Designing a minibinder against a Shewanella DUF2059 protein

A tyrosine sits at the heart of this helical site on the DUF2059 domain-containing protein from Shewanella. With a leucine and a phenylalanine, it offers a nonpolar surface bordered by charged and polar side chains. All structures and binding effects described here are predicted by computation, and none has been measured.

Target sequence: MNRLWILLLVFIANIGFANEDSKQRQASSLLDAINAKGMLLQAQYKLQAQYTHLLKDYQIPKAKRSLEQSFREQAFNFSRKNLSWKQLEPAIIEAYCLQYTEAELAQLTAFFSSEVGQKFLTVQPQLAGSVDQLVNQQVILINNQFSYLIEEFVLQAGLTQPSITHHETGTRLAPHSRPIAPPSKPTKNITQ

Starting binder sequence: SDDDDDKKLEDYREMIELLRENIRQAENGPGGLRSPEARRKRDRYLDDIAFLKEFIAEILARR

Modelled complex:
């Protein structure tokens, strides 16, 4: 039990450590295949667009455009420093390693590196957008019927104070939650 | 510092490449640039590329 167990424990620990390094490399390969860094860069760009959107209600004089550009760069730098791939990649790799085995990570990498896997990544944002559009059409119809039912109930119940607009009544659905497909390598933009 | 500036340069160039890919996607999407929405996205991406190039030029000028 003594020297043989110690050598076996050291060997098992080394194999476990090598397996963890190999698993982390496989997770990194999966992240490359799905373009996870590209998803992070898109998130940084969306924050820049939100910064500009927050300014849309201000009338910025032409004389102050250079000053606004300087503040826009500061906003960019804050986003890139606090949402950097270098900082987030280790945590993202660990999250994948906690959810999948090394064999599953290899299977996912092989799939997403394949032609059909790349097509899946490219097409899924389009399909999600099409499904969302179909659902939203039905949600609008349903919300209109809800408003009608509420008005009829209010009338039949003798209630007197419908002072808010119909789209503000208490049956407002949460924003439609749809699967967010990872961005493919940037070949199509289909978001609405 | 020089290290921070080098990281800025790398990051700004990567963002430019992302925006160039976004332009290509807008050009290759349904209806191409006949879509007014696709044209607005392309113009926005080009404008943001111009800002990033100005940021790069400022860093290079002070080195």
């Amino acid at each position: 039990m003594n020297r043989l167990w110690i050598l076996l424990l050291v060997f098992i620990a080394n194999i476990g450590f090598a397996n963890e390094d190999s698993k982390q490399r496989q997770a990194s390969s999966l992240l490359d295949a799905i373009n996870a860094k590209g998803m992070l860069l898109q998130a940084q760009y969306k924050l820049q667009a939100q910064y500009t959107h927050l300014l849309k209600d201000y009338q910025i004089p032409k004389a102050k455009r250079s000053l606004e550009q300087s503040f826009r760069e500061q906003a960019f730098n804050f986003s890139r420093k606090n949402l950097s791939w270098k900082q987030l990649e280790p945590a993202i790799i660990e999250a994948y390693c906690l959810q999948y085995t090394e064999a599953e990570l290899a299977q996912l990498t092989a799939f997403f590196s394949s032609e059909v896997g790349q097509k899946f990544l490219t097409v899924q944002p389009q399909l999600a957008g099409s499904v969302d559009q179909l659902v939203n059409q039905q949600v609008i119809l349903i919300n209109n019927q809800f408003s009608y039912l509420i008005e009829e109930f209010v009338l039949q119940a003798g209630l007197t104070q419908p002072s808010i607009t119909h789209h503000e009544t208490g049956t407002r659905l949460a924003p439609h939650s749809r699967p967010i497909a990872p961005p493919s390598k940037p070949t199509k933009n289909i978001t609405q | 510092s020089d290290d921070d500036d080098d990281k800025k340069l790398e990051d700004y160039r990567e963002m430019i490449e992302l925006l160039r890919e976004n332009i290509r996607q807008a050009e290759n999407g349904p209806g191409g640039l006949r879509s007014p929405e696709a044209r607005r996205k392309r113009d926005r991406y080009l404008d943001d590329i111009a800002f990033l190039k100005e940021f790069i030029a400022e860093i290079l000028a002070r080195r």

The binder presents two helices. Its M15, L19, Y45 and D48 gather around that tyrosine, target Y45, while its L52 and F55 rest against target F76. Each round mutates the running best, initially the starting design.

Round 1. What happens with Y12H and L18W in the binder's first helix?

Prediction: The variant is much less likely to bind, by the model. Y12 hydrogen-bonds to target E73 and N77, and L18 lies against target L41 and Q42, but the variant has no reliable placement. Histidine may fall short of those partners, or tryptophan may crowd the site.

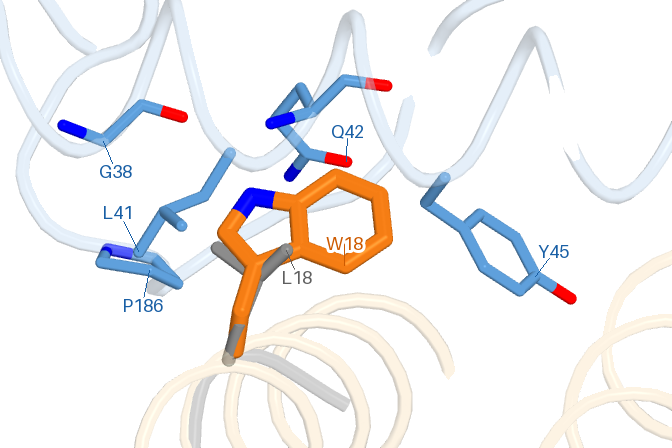
L18W is overlaid on the earlier pose near target L41 and Q42, with the old side chain gray, the new one orange and target residues blue. Throughout, dashed lines are the polar contacts of just the one model drawn; the discussion ignores those that don't recur across predictions.

Round 2. How do R44F and F51Q in the second helix fare?

Prediction: Predicted binding is much weaker. Beforehand, R44 only grazes target Y45, and F51 rests on target Q69 and R72. With no dependable pose afterward, the contacts cannot show which mutation is responsible.

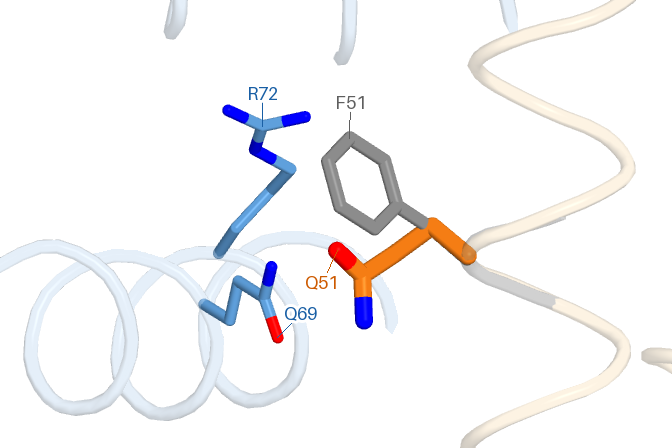
F51Q is laid onto the earlier pose beside target Q69 and R72.

Round 3. What does Q25E alone do in the first helix?

Prediction: The model finds binding far less likely. Glutamate adds negative charge with little change in size, and the binder loses its defined placement. Q25 has no consistent target partner, so the contacts leave this unexplained.

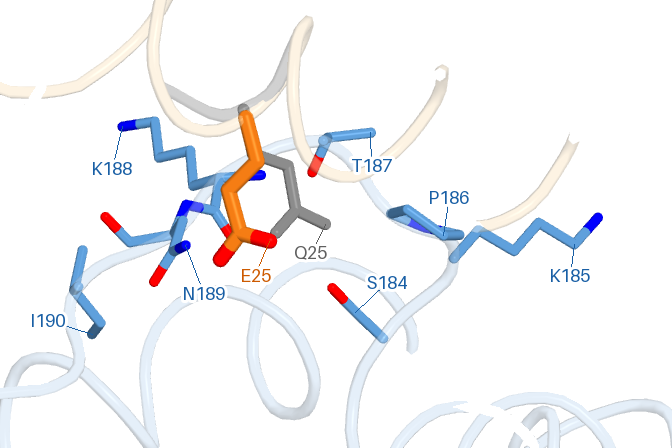
Q25E is overlaid on the earlier pose near target S184 through I190.

Round 4. What about Q25Y at the same position?

Prediction: Computed binding is again much weaker, with no trustworthy pose. Both an acid and an aromatic ring fare badly, suggesting that charge alone is not the cause.

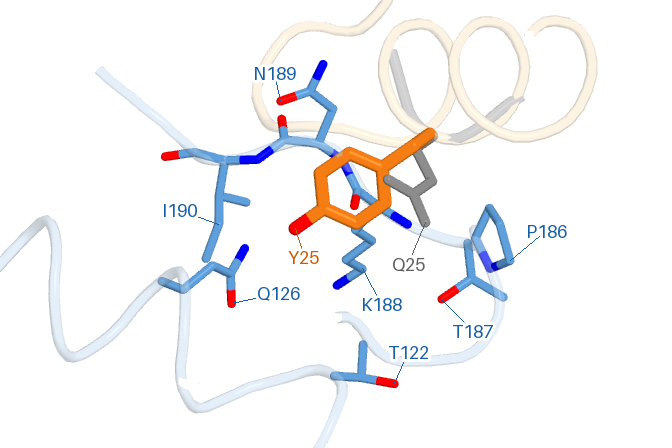
Q25Y appears on the earlier pose near target T122, Q126 and P186 through I190.

Round 5. What follows from K8Y in the first helix and P30S in the loop?

Prediction: Modelled binding weakens sharply. K8 lies along target R80 and P30 brushes target Q126, whereas the variant cannot be placed reliably. The ring may fit poorly, or losing proline may loosen the loop.

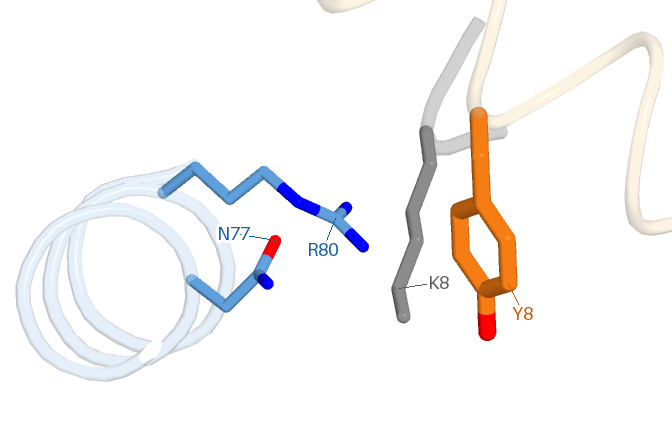
K8Y is superimposed on the earlier pose beside target N77 and R80.

Round 6. How does F55W in the second helix compare?

Prediction: Predicted binding is stronger, and F55W enters the running best. Phenylalanine touches target E73 and F76, while tryptophan also reaches R72, probably because its broader ring covers more of that helix. The pose shifts, bringing binder Y12 against target E73 and breaking the salt bridge from binder D4 to target R80.

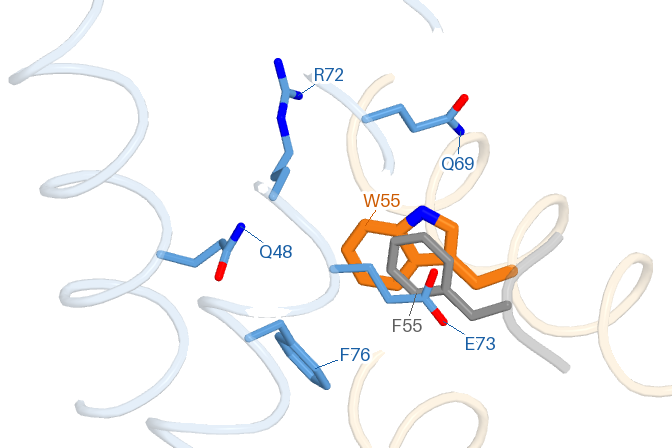
F55W is shown with target Q69, R72, E73 and F76.

Round 7. What comes of D4E in the first helix and E58K in the second?

Prediction: The design is more likely to bind, by the model, and both mutations carry forward. D4 has no steady partner, but the longer E4 forms salt bridges with target R80 and K81. K58 makes no lasting contact, yet removes a negative charge near target E73. Either added attraction or reduced repulsion could explain the gain.

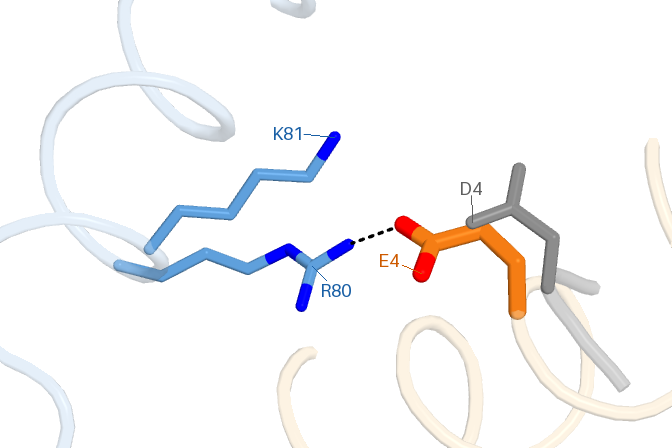
D4E is shown beside target R80 and K81.

Round 8. What is the effect of L18V with F51E?

Prediction: Predicted binding is essentially unchanged, so neither is kept. V18 retains leucine's contacts with target L41 and Q42 but loses G38. E51 trades packing against target Q69 and R72 for a salt bridge to R72. The effects may be small, or may cancel.

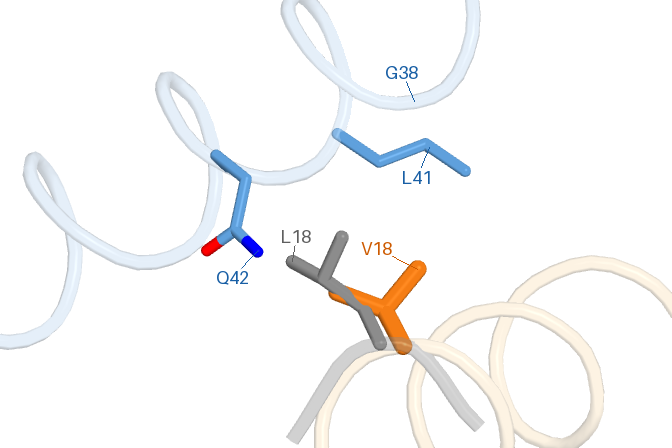
L18V is shown with target G38, L41 and Q42.

Round 9. How does the binder respond to A26V in the first helix with F51S?

Prediction: Computed binding is stronger, and both join the running best. Position 26 has no steady target contact before or after. S51 replaces ring packing with a hydrogen bond to target Q69. Binder W55 also gains a hydrogen bond to Q69 and binder Y12 settles against target N77, while binder L18 leaves target G38. A small polar residue plausibly suits this spot, though serine is not tested alone.

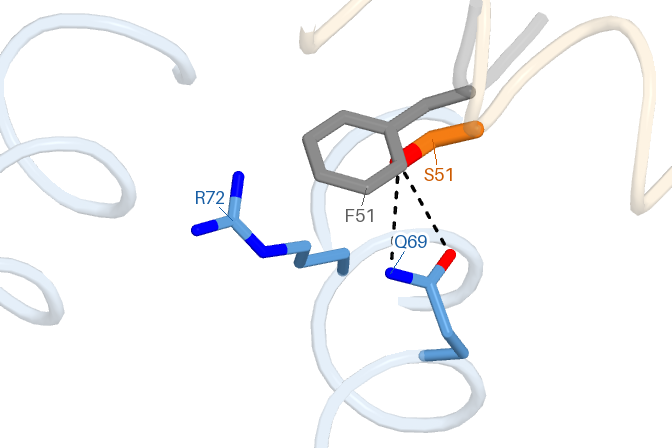
F51S is shown beside target Q69 and R72.

Round 10. What do D48I and W55K do in the second helix?

Prediction: Binding becomes far less likely in the model, which finds no convincing pose. Isoleucine cannot reproduce D48's hydrogen bond to target Y45, and lysine lacks the ring that spans target R72, E73 and F76. Either loss could matter.

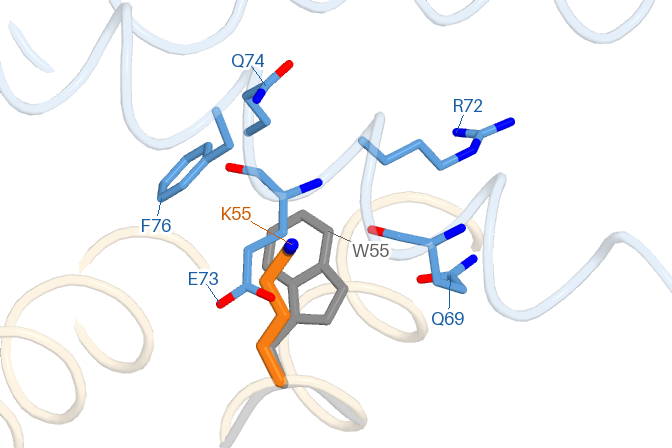
W55K is overlaid on the earlier pose near target Q69, R72, E73 and F76.

Round 11. What if the first helix takes E14N and L19S?

Prediction: Expected binding is much weaker. E14 pairs with target K37 and touches L41, while L19 leans on target Y45. The variant has no settled pose, perhaps because it gives up both a charge pair and nonpolar cover for the tyrosine.

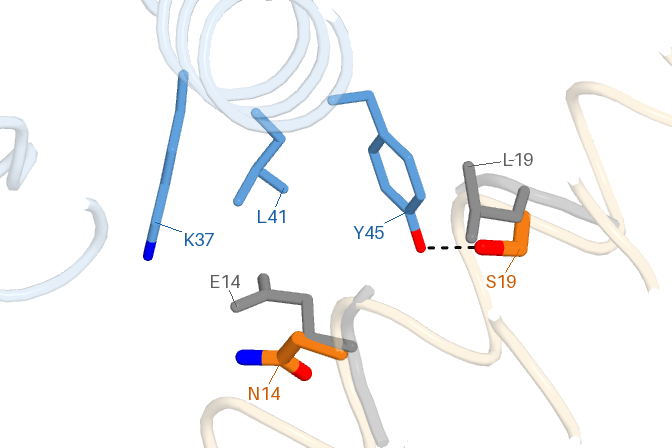
E14N and L19S are shown with target K37, L41 and Y45.

Round 12. How do E14I and D48E compare with the running best?

Prediction: The model rates this variant much less likely to bind and cannot place it securely. Isoleucine forfeits the salt bridge to target K37, and the longer glutamate may misalign the hydrogen bond to target Y45. Their effects cannot be separated.

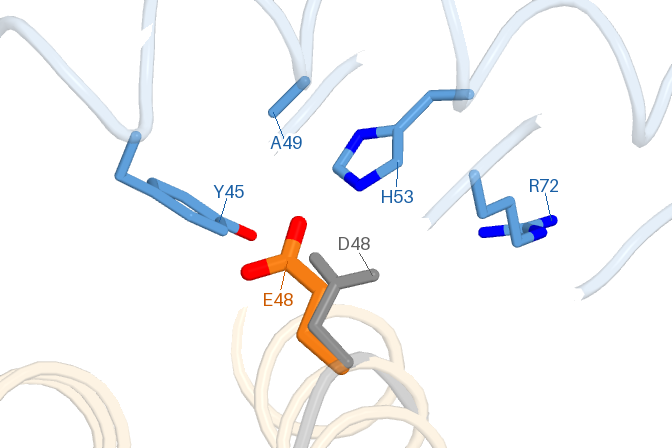
D48E is laid onto the earlier pose near target Y45, A49, H53 and R72.

Round 13. What results from D11P in the first helix and E54D in the second?

Prediction: Predicted binding is far weaker, with no reliable pose. D11 forms a salt bridge with target R80, and E54 rests against target Q69. Proline removes the charge and tends to disrupt helices, while the shorter aspartate may miss Q69.

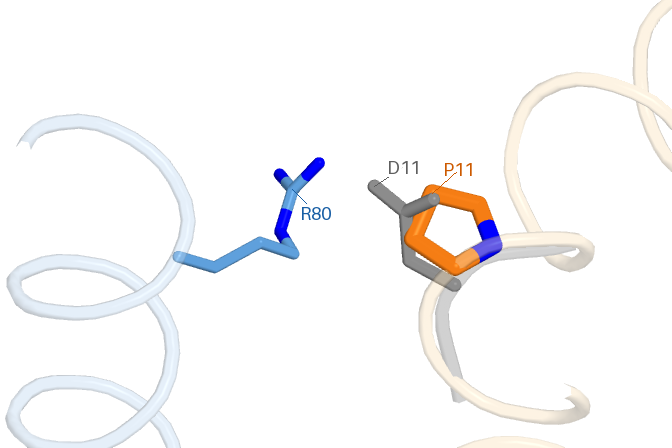
D11P appears on the earlier pose beside target R80.

Round 14. What does D11N do by itself?

Prediction: Binding is much less likely, by the model, and the placement becomes uncertain. Asparagine is about the size of aspartate but neutral, which points to the salt bridge with target R80 as important.

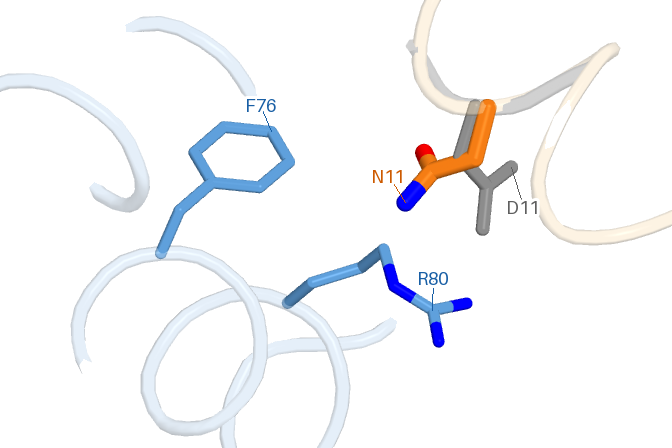
D11N is overlaid on the earlier pose near target F76 and R80.

Round 15. How do K7F in the first helix and L52V in the second fare?

Prediction: Modelled binding is weaker. K7 skims target R80 and L52 meets target F76, but neither replacement holds a contact. Binder E4 also loses its bridge to target R80, and binder M15 leaves target L41. Valine may be too short to reach F76, although K7F could contribute.

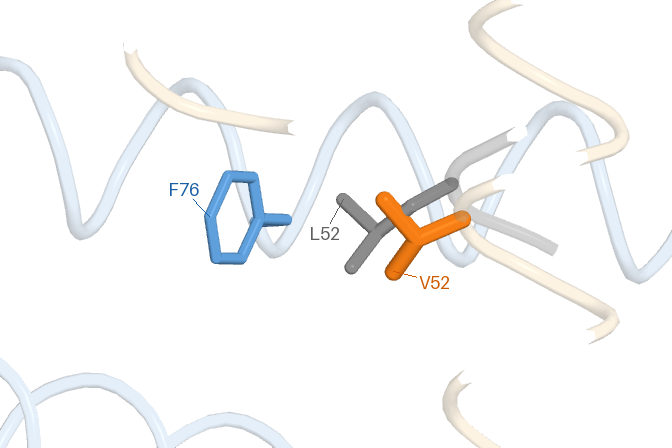
L52V is shown beside target F76.

Round 16. What happens with N22Y in the first helix and L52D?

Prediction: Computed binding is much weaker, and no dependable pose emerges. Bulky tyrosine may disrupt N22's hydrogen bond to target Q42, while aspartate would put a charge where leucine meets the nonpolar ring of target F76.

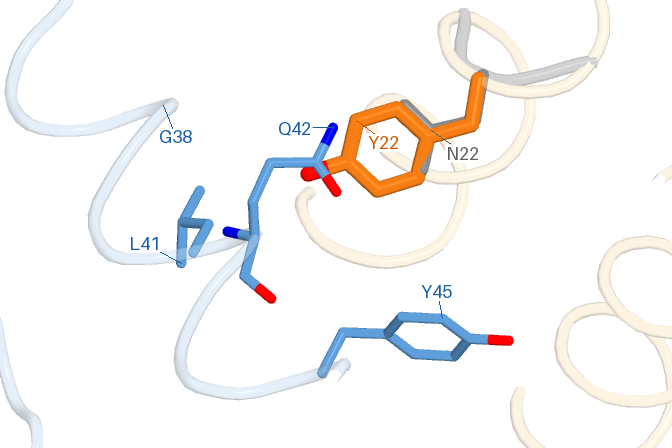
N22Y is superimposed on the earlier pose near target G38, L41, Q42 and Y45.

Round 17. What is the effect of D11E with W55F?

Prediction: Predicted binding is far weaker. E11 preserves the packing and salt bridge with target R80. F55 still touches target R72 and E73 but loses F76 and the hydrogen bond to Q69, and binder Y12 stops packing against target N77. Round 6 suggests that losing tryptophan contributes, though a cost from E11 remains possible.

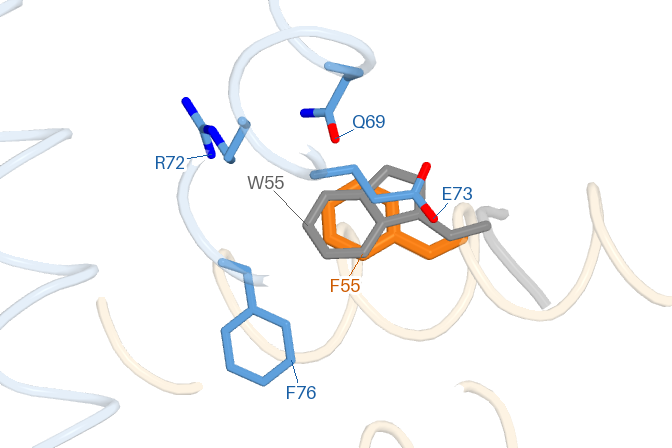
W55F is shown with target Q69, R72, E73 and F76.

The overall best is the round 9 design, carrying D4E, A26V, F51S, F55W and E58K. Its predicted binding is much stronger than the starting design's, and its interface is modelled with confidence.

Final binder sequence: SDDEDDKKLEDYREMIELLRENIRQVENGPGGLRSPEARRKRDRYLDDIASLKEWIAKILARR

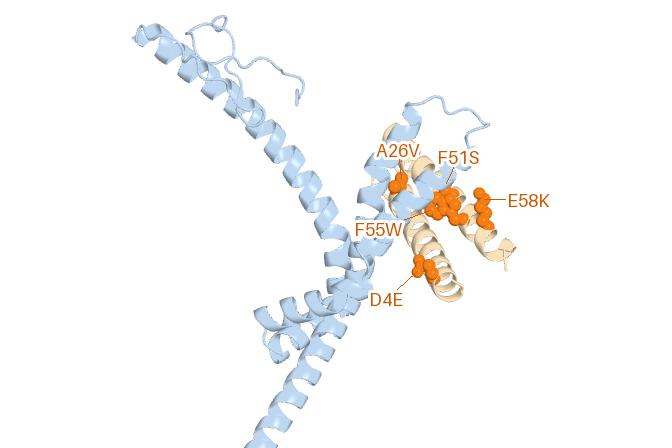
The final complex shows the target in pale blue and the binder in pale orange, with side chains that differ from the start as orange spheres.

The predictions favor a binder that covers target L41, Y45 and F76 with largely nonpolar side chains, here binder M15, L18, L19, Y45 and L52, together with tryptophan at 55. Around these, they favor acids at binder 4 and 11 facing target R80, and at 14 facing target K37. Hydrogen bonds complete the interface, from binder Y12 to target E73 and N77, binder N22 to target Q42, binder D48 to target Y45, and binder S51 and W55 to target Q69. Single mutations support W55, D11 and, for unclear reasons, Q25, while the other preferences rest on paired mutations or contacts alone. In the binder, the predictions argue against neutralizing D11 or putting glutamate or tyrosine at 25 and, more tentatively, against shrinking L19 or L52, putting a charge at 52 or 55, or leaving an acid at 58 beside target E73.